Biochemist: The target is the bacterial divalent-cation tolerance protein CutA: MTGINIVLTTCPSTEVAESIARKLVDEKLAACVNIISSVQSIYKWKGEVCAESECLLLIKTSVDRTEELKRMICEIHPYELPEVVVLNSTDGLKEYFEWVNNSVKREV

The starting nanobody, numbered sequentially along its chain, is: QVQLQESGGGLEQAGDSLRLSCAASGLISGIKALGWFRQAPGKEREFVAYISLHVPFSYYTNSVKGRFTISRDNAKNTVYLQMNSLKPEDTAVYYCARIRIGPGSPKHFEADYWGQGTQVTVSS

Folding the sequences together gives this model.
Amino acid sequence: MTGINIVLTTCPSTEVAESIARKLVDEKLAACVNIISSVQSIYKWKGEVCAESECLLLIKTSVDRTEELKRMICEIHPYELPEVVVLNSTDGLKEYFEWVNNSVKREV
Amino acid sequence: QVQLQESGGGLEQAGDSLRLSCAASGLISGIKALGWFRQAPGKEREFVAYISLHVPFSYYTNSVKGRFTISRDNAKNTVYLQMNSLKPEDTAVYYCARIRIGPGSPKHFEADYWGQGTQVTVSS
């Protein structure tokens, strides 16, 4: 058990991605957010296949903070139904995972 | 239920500026975006612009880019449409609506909870 999750969300622009990422780090809901600024999203919308450019956020947080993190994303994300997908980590560098946990600890 | 009230319409000359306001009241919890549509006489209601209430994100129809600016004051639950360089083609009833932005693209959105509208008339 690593105690660390990676959370994925997509958004329409780099400015939105930065706004979300800064909010999550400021609130101690994420230790770090990677922004991948150019992904192509391919999907159906009203019967047609669409291709649009989006940004992907890779969010590193603890298992304990993940529910609050998801609620914050759903609150501030511009989409009515945002992509929010949680990946459980199975292994990694112990000291990095300790840093993630410490970065998102609630203040007492 | 949310209630939207537009104001600021009037008669202007081409080249002038006008600012519209949309004040939201009632059940406003959960609203993520507000926007503007317009309807000219004999035409269908068309999209103008929307703004997200929680992140810095706005979207405009092409015919108003560079001339119109949408902005918000969350403390007042109000969005504004600043209309510069007005043209006679901008003459319409302007409506405020709640915008529900779909996944995947800013182009995919739905509108509801329409206000009653405010008239903008631009003479040449």

Structural biologist: Every structure and binding outcome here is computed, and nothing is measured.

Biochemist: The first step puts serine in place of the nanobody's Phe57 in CDR2, and alanine in place of Gly104 and glutamate in place of Ser105 in CDR3. Phe57 rests on target Pro12 and Val16, Gly104 grazes target Tyr43, Glu52, Glu54 and Tyr79, and Ser105 meets that Glu52. What happens?

Structural biologist: Predicted affinity decreases sharply. Ala104 and Glu105 reach target Tyr43, but Ser57 only brushes Val16. Lost hydrophobic cover and repulsion between Glu105 and target Glu52 may both contribute.

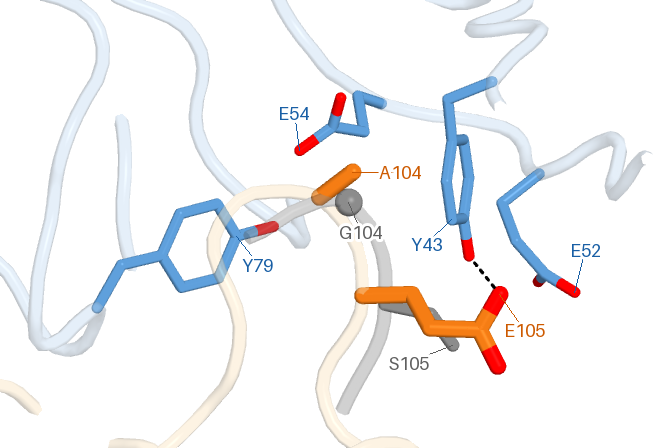
Glutamate in place of Ser105 and alanine in place of Gly104 near target Tyr43 and Glu52, with old side chains gray, new ones orange and target residues blue. Throughout, dashed lines are the polar contacts of just the one model drawn; the text goes by what most predictions agree on, which may be fewer bonds.

Biochemist: What about isoleucine in place of Ser52, asparagine in place of Ser105 and aspartate in place of Glu110? Ser52, in CDR2, skims target Pro78, and Glu110, in CDR3, forms a salt bridge with target Lys46.

Structural biologist: That is predicted to be very damaging. No reliable pose emerges, so contacts cannot explain it.

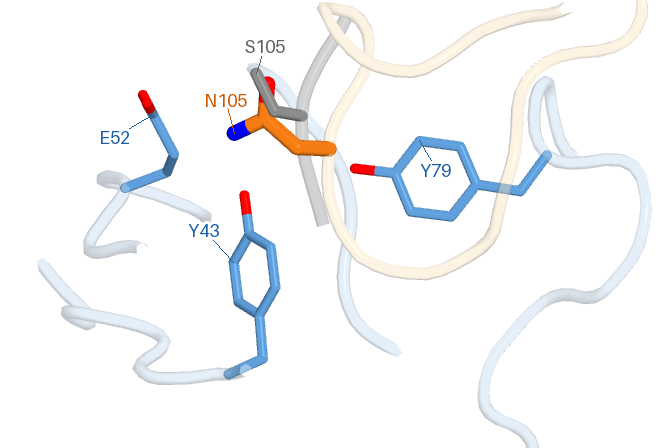
Asparagine in place of Ser105, with target Tyr43, Glu52 and Tyr79.

Biochemist: Take serine in place of Gly102, arginine in place of Lys107 and aspartate in place of Glu110, all in CDR3. Gly102 grazes target Trp45 and Tyr79, and Lys107 pairs with target Glu52.

Structural biologist: The set is predicted to be neutral, and the parent sequence stays. Ser102 leans on target Trp45, and Arg107 preserves the salt bridge. The shorter Asp110 loses target Lys46, suggesting that pairing is dispensable or compensated.

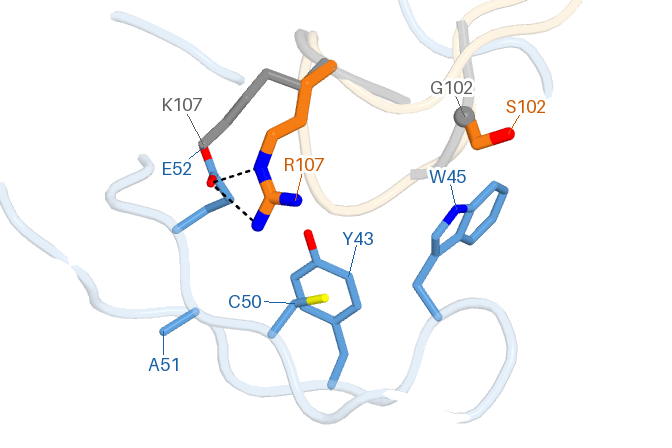
Arginine in place of Lys107 and serine in place of Gly102, with target Tyr43, Trp45 and Glu52.

Biochemist: And aspartate in place of both Ser52 and Ser105, with histidine in place of Lys107? The latter two positions touch target Glu52.

Structural biologist: Predicted affinity decreases steeply, with no dependable pose. Adding an acid while removing a positive charge beside that glutamate could be unfavorable.

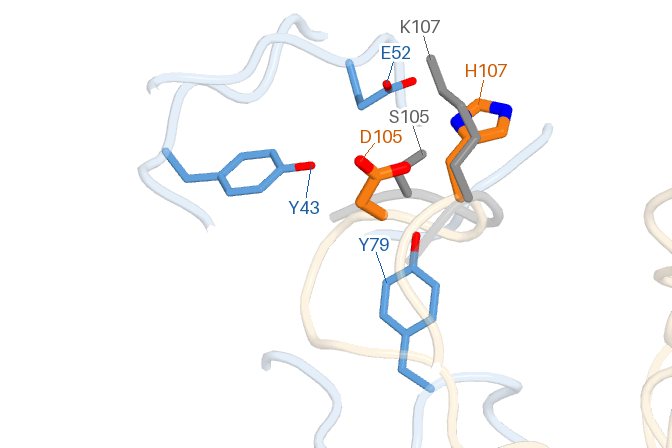
Aspartate in place of Ser105 and histidine in place of Lys107, with target Tyr43, Glu52 and Tyr79.

Biochemist: Consider arginine in place of Leu53, leucine in place of Phe57 and proline in place of Gly102. Leu53, in CDR2, has no stable target contact.

Structural biologist: These are predicted to be tolerated, without displacing the parent sequence. Arg53 stays uninvolved, Leu57 shifts to target Pro78, and Pro102 meets target Trp45. New packing may offset losses such as Lys107's salt bridge.

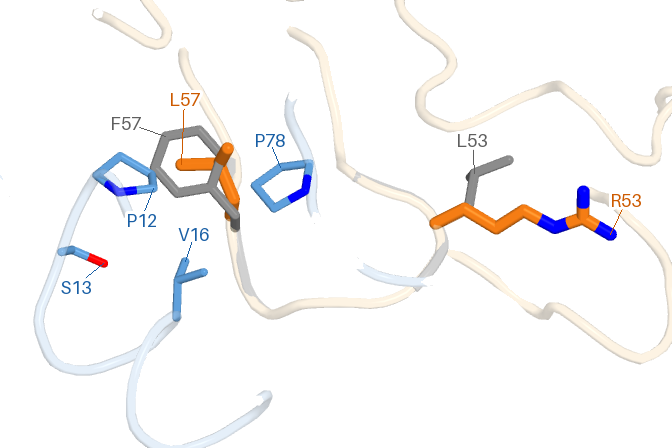
Leucine in place of Phe57 and arginine in place of Leu53, with target Pro12, Val16 and Pro78.

Biochemist: Within CDR2, what about phenylalanine in place of Ser52, glutamine in place of Val55 and histidine in place of Pro56? Val55 lies against target Val16 and Pro78, and Pro56 against target Glu15 and Ser19.

Structural biologist: The combination is predicted to be strongly deleterious. Phe52 covers target Pro12, Val16 and Pro78, and Gln55 hydrogen-bonds to the target's Ile76 backbone. However, Phe57 loses Pro12 and His56 scarcely reaches Glu15, so the added bulk may disturb the loop's fit.

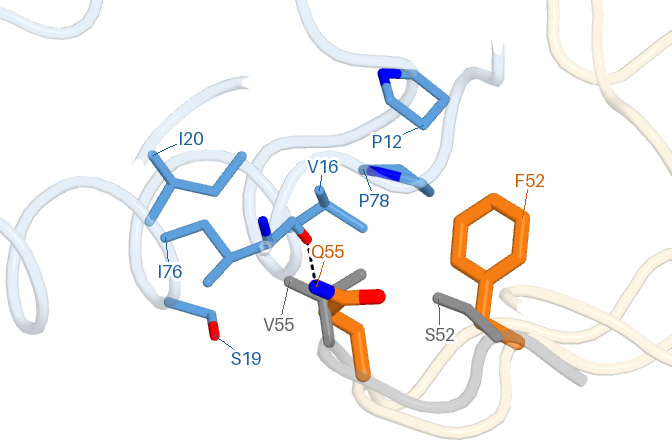
Glutamine in place of Val55 and phenylalanine in place of Ser52, with target Pro12, Val16, Ile76 and Pro78.

Biochemist: Now histidine in place of Lys32, valine in place of His54 and lysine in place of Ser105. Lys32, in CDR1, hydrogen-bonds to the backbone of target Cys74, His77 and Tyr79, while His54, in CDR2, rests on target Ile76.

Structural biologist: A large decrease in affinity is predicted, and the pose is uncertain. Lysine's long, charged side chain suits the carbonyls at a helix end, which histidine may fail to reach, though its effect is not isolated.

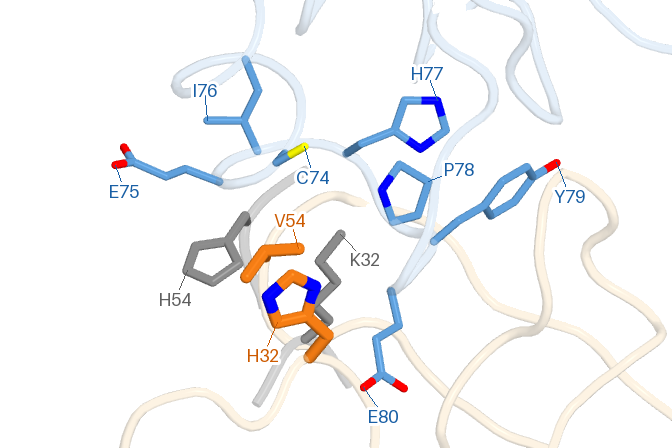
Histidine in place of Lys32 and valine in place of His54, with target Cys74, Ile76, His77 and Tyr79.

Biochemist: How about tyrosine in place of His54, proline in place of Ile101 and asparagine in place of Ser105? Ile101, in CDR3, contacts target Pro78 and Tyr79 and shares a backbone hydrogen bond with target Glu80.

Structural biologist: They are predicted to be highly damaging. Tyr54 keeps target Ile76, and Asn105 hydrogen-bonds to target Tyr43 and Glu52. Pro101 retains the backbone bond but loses isoleucine's packing, a plausible cost.

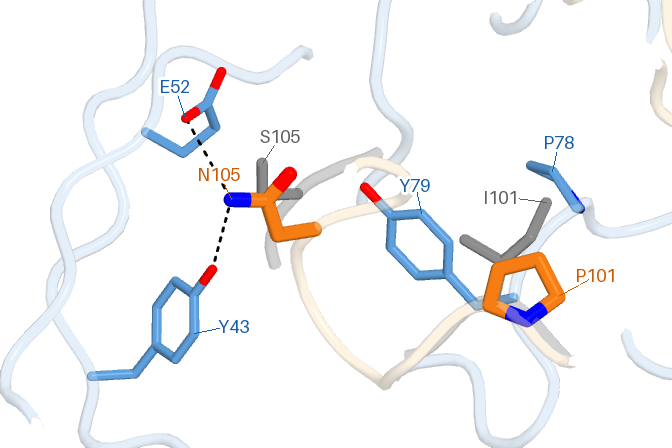
Proline in place of Ile101 and asparagine in place of Ser105, with target Tyr43, Glu52, Pro78 and Tyr79.

Biochemist: Suppose we have phenylalanine in place of Ser52, proline in place of Val55 and tyrosine in place of Arg100, a CDR3 residue lying against target Glu80.

Structural biologist: Predicted affinity decreases greatly. Without a trustworthy pose, the cause remains unclear.

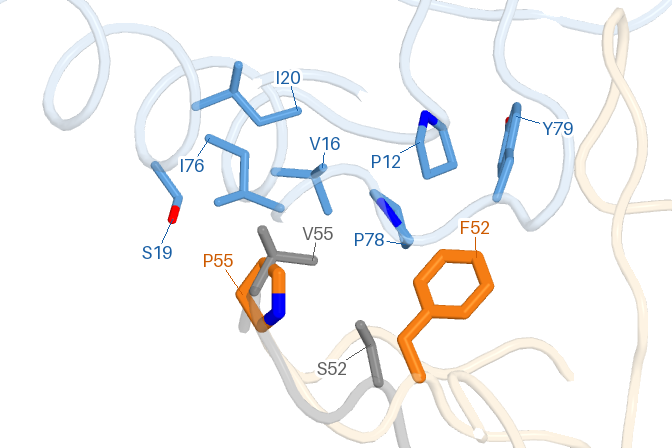
Proline in place of Val55 and phenylalanine in place of Ser52, with target Pro12, Val16 and Pro78.

Biochemist: What of serine in place of Arg100, lysine in place of Ile101 and valine in place of Ser105? The first two line target Pro78 through Glu80.

Structural biologist: This is predicted to be severely deleterious, again without a settled pose. Replacing both neighbors may undermine CDR3's hold on that target loop.

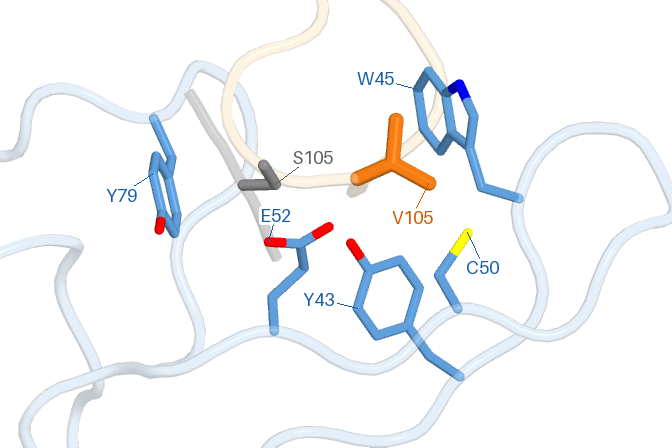
Valine in place of Ser105, overlaid on the parent sequence's pose, with target Tyr43, Trp45 and Glu52.

Biochemist: And tryptophan in place of Gly104 alone, where glycine only skims target Tyr43 and its surroundings?

Structural biologist: The substitution is predicted to be beneficial and enters the parent sequence. Trp104 packs against target Tyr43 and Glu83, probably filling space that glycine leaves empty. Ser105 gains hydrogen bonds to target Glu52 and Tyr79, while Lys107 and Glu110 lose their salt bridges.

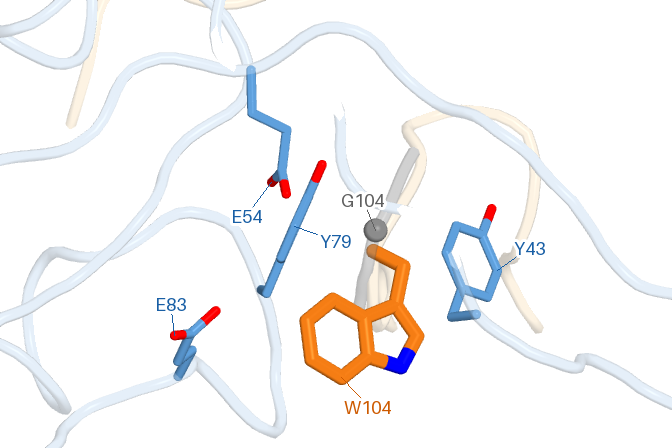
Tryptophan in place of Gly104, with target Tyr43, Glu54, Tyr79 and Glu83.

Biochemist: Then take glycine in place of both Ile101 and Trp104, with aspartate in place of Lys107, which now barely reaches target Glu52.

Structural biologist: Predicted affinity decreases drastically, and no credible pose remains. The glycines remove packing against target Tyr79 and Tyr43 and probably loosen the loop, while aspartate may repel Glu52.

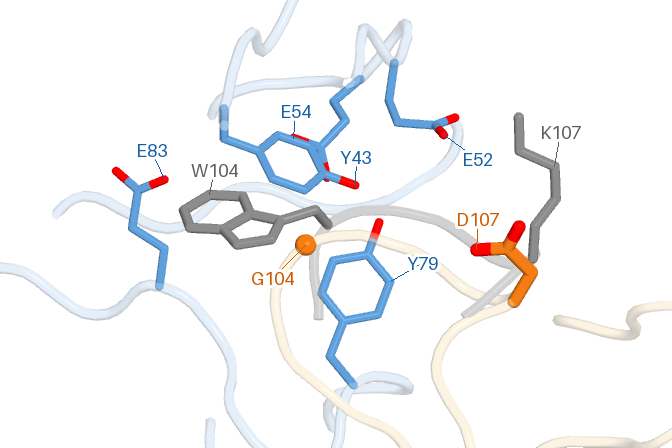
Glycine in place of Trp104 and aspartate in place of Lys107, with target Tyr43, Glu52 and Glu83.

Biochemist: What about histidine in place of Gly102, arginine in place of Pro103 and aspartate in place of Glu110? Gly102 grazes target Trp45, Pro103 rests on it, and Glu110 now has no steady partner.

Structural biologist: Predicted affinity increases, and all three join the parent sequence. His102 takes over target Trp45, while Arg103 lies along target Tyr79 and Leu81, hydrogen-bonding to the latter's backbone. Lys107 regains its salt bridge, and Asp110 stays unengaged. Arginine plausibly suits this acidic neighborhood, but the credit cannot be divided.

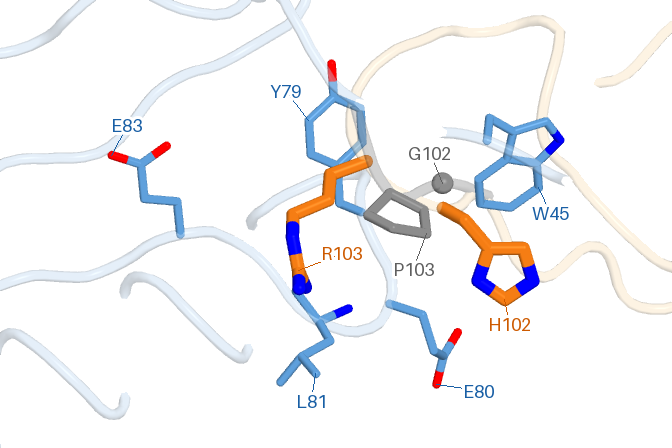
Arginine in place of Pro103 and histidine in place of Gly102, with target Trp45, Tyr79 and Leu81.

Biochemist: Consider tyrosine in place of Phe57, phenylalanine in place of Ser105 and asparagine in place of His108. Phe57 covers target Pro12 and Val16, Ser105 meets target Glu52, and His108, in CDR3, packs against and hydrogen-bonds to target Tyr43 and Trp45.

Structural biologist: Together they are predicted to be advantageous, and the parent sequence adopts them. Tyr57 extends to target Pro78, while Phe105 and Asn108 rest on target Trp45. His102 moves to target Glu80, and Arg103 gains a hydrogen bond to target Thr10 and a salt bridge to target Glu54. Aromatic packing and a repositioned arginine may outweigh the lost histidine bonds.

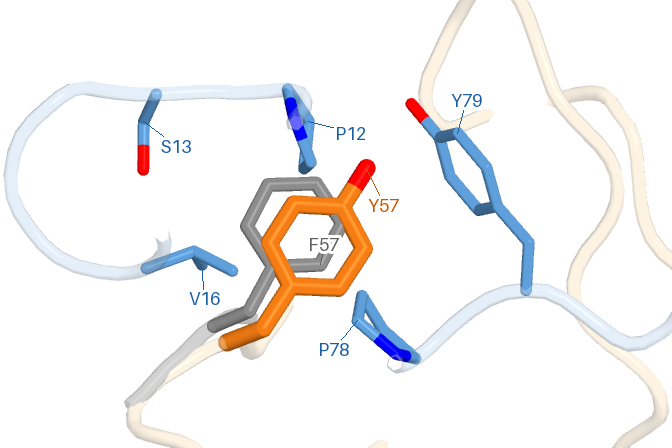
Tyrosine in place of Phe57, with target Pro12, Val16 and Pro78.

Biochemist: Now leucine in place of Tyr57, tyrosine in place of Ile99 and leucine in place of His102. Ile99, in CDR3, grazes target Glu80, which His102 contacts more fully.

Structural biologist: Predicted affinity decreases markedly. Leu57 keeps tyrosine's partners, but Tyr99 has none, Leu102 hardly reaches target Glu80, and Arg103 loses target Glu54. Since leucine at 57 appears earlier in a neutral set, the CDR3 changes are likelier causes.

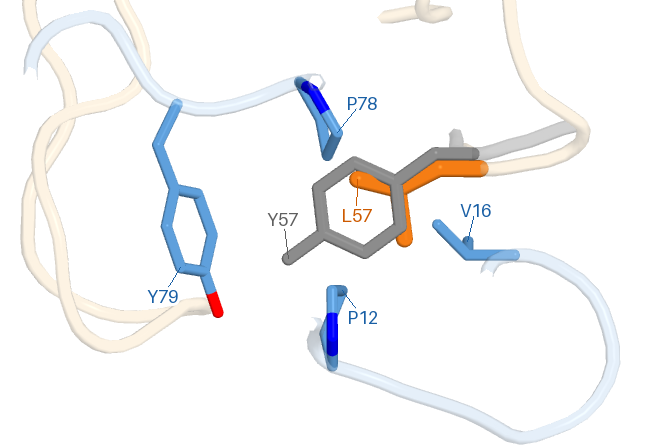
Leucine in place of Tyr57, with target Pro12, Val16 and Pro78.

Biochemist: What does phenylalanine in place of Ile101 do by itself? The isoleucine now packs against target Tyr79 and keeps its backbone bond to target Glu80.

Structural biologist: It is predicted to be very deleterious. Phe101 preserves both interactions, yet Tyr57 loses target Pro78 and Arg103 its packing on target Glu83. The larger ring may push neighboring contacts apart.

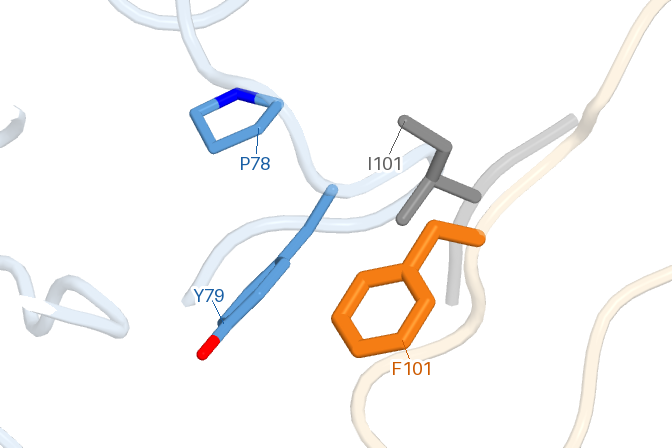
Phenylalanine in place of Ile101, with target Pro78 and Tyr79.

Biochemist: And phenylalanine in place of Trp104, which now touches target Tyr43, Trp45 and Glu54?

Structural biologist: That is predicted to be tolerated, though the parent sequence keeps tryptophan. Phe104 sits against target Ser41 and Tyr43, suggesting that either aromatic ring can fill the space.

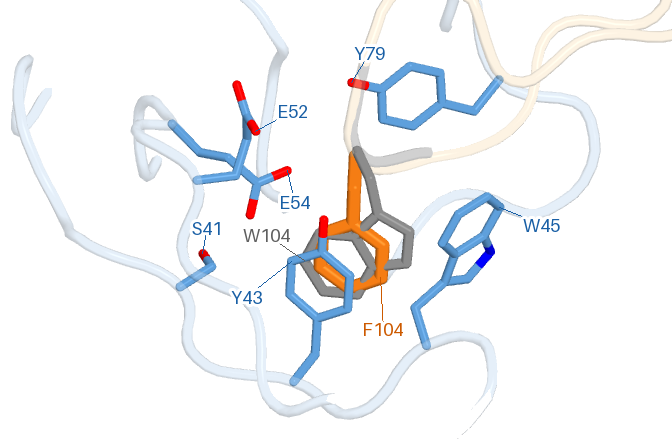
Phenylalanine in place of Trp104, with target Ser41, Tyr43, Trp45 and Glu54.

Biochemist: How does leucine in place of His54 fare, given that the histidine rests on target Ile76?

Structural biologist: Predicted affinity decreases substantially. Leu54 only brushes target Glu75 and Ile76, Tyr57 loses target Pro78, and Arg103 loses its bond to target Thr10. Histidine's shape may matter more here than hydrophobicity.

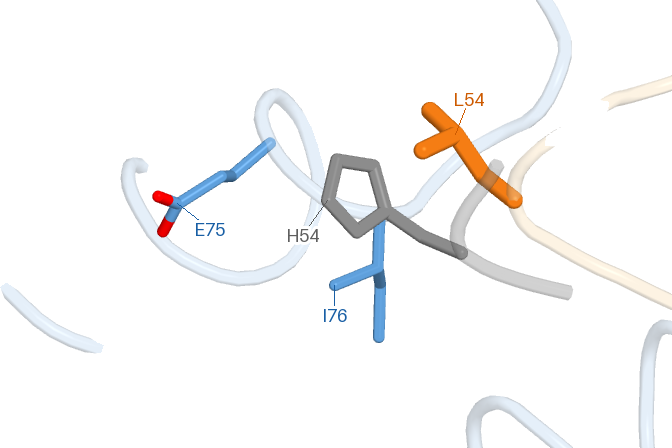
Leucine in place of His54, with target Glu75 and Ile76.

Biochemist: Take arginine in place of Pro56, isoleucine in place of Tyr57 and asparagine in place of Ile101. The first two cover target Pro12, Glu15, Val16, Ser19 and Pro78, and Ile101 touches target Tyr79.

Structural biologist: The set is predicted to be strongly damaging. Arg56 merely grazes target Ser19, Ile57 keeps only target Val16, and Asn101 retains just the backbone bond. Arg103 also loses target Thr10, Glu54 and Glu83, so both loops probably fit less closely.

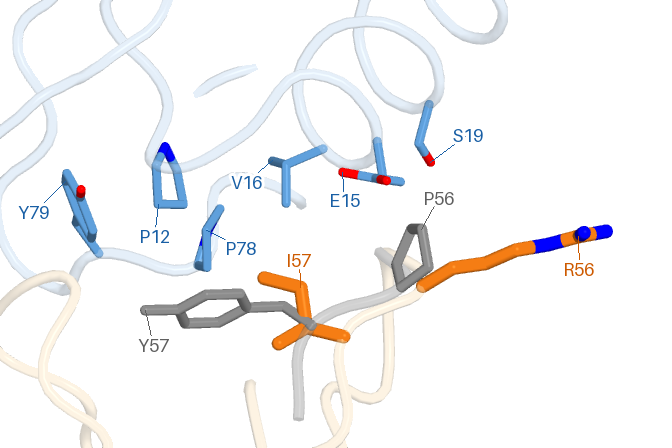
Isoleucine in place of Tyr57 and arginine in place of Pro56, with target Pro12, Glu15, Val16 and Pro78.

Biochemist: Which design comes out best overall?

Structural biologist: The one carrying Tyr57, His102, Arg103, Trp104, Phe105, Asn108 and Asp110. Its modelled interface is confident, and its predicted affinity is far above the starting nanobody's: QVQLQESGGGLEQAGDSLRLSCAASGLISGIKALGWFRQAPGKEREFVAYISLHVPYSYYTNSVKGRFTISRDNAKNTVYLQMNSLKPEDTAVYYCARIRIHRWFPKNFDADYWGQGTQVTVSS

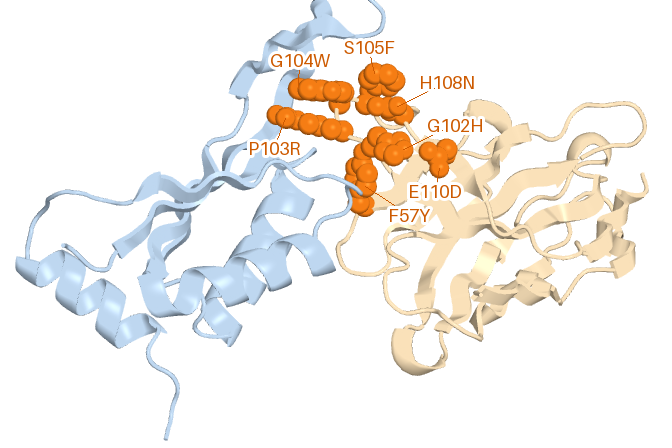
The final complex, with the target pale blue, the nanobody pale orange and side chains that differ from the start as orange spheres.

Biochemist: What does this target want from a binder?

Structural biologist: The predictions favor aromatic cover for target Tyr43 and Trp45, from tryptophan or phenylalanine at binder position 104 and, less certainly, phenylalanine at 105. Beside them, the binder's Arg103 suits target Glu54 and Glu83.

Along target Cys74 through Glu80, they favor keeping the binder's Lys32 for backbone hydrogen bonds, His54 against Ile76, and Ile101 against Tyr79, with Arg100 and His102 beside Glu80. The binder's Val55, Pro56 and Tyr57 supply compact and aromatic packing over target Pro12, the Val16 helix and Pro78. Salt bridges from binder positions 107 and 110 appear optional.

The clearest things to avoid are phenylalanine at binder position 101 and leucine at 54, each predicted to be damaging alone. On weaker evidence from combined substitutions, the predictions also disfavor replacing the binder's Ser52, putting acids near target Glu52, and stripping hydrophobic side chains from the contact loops.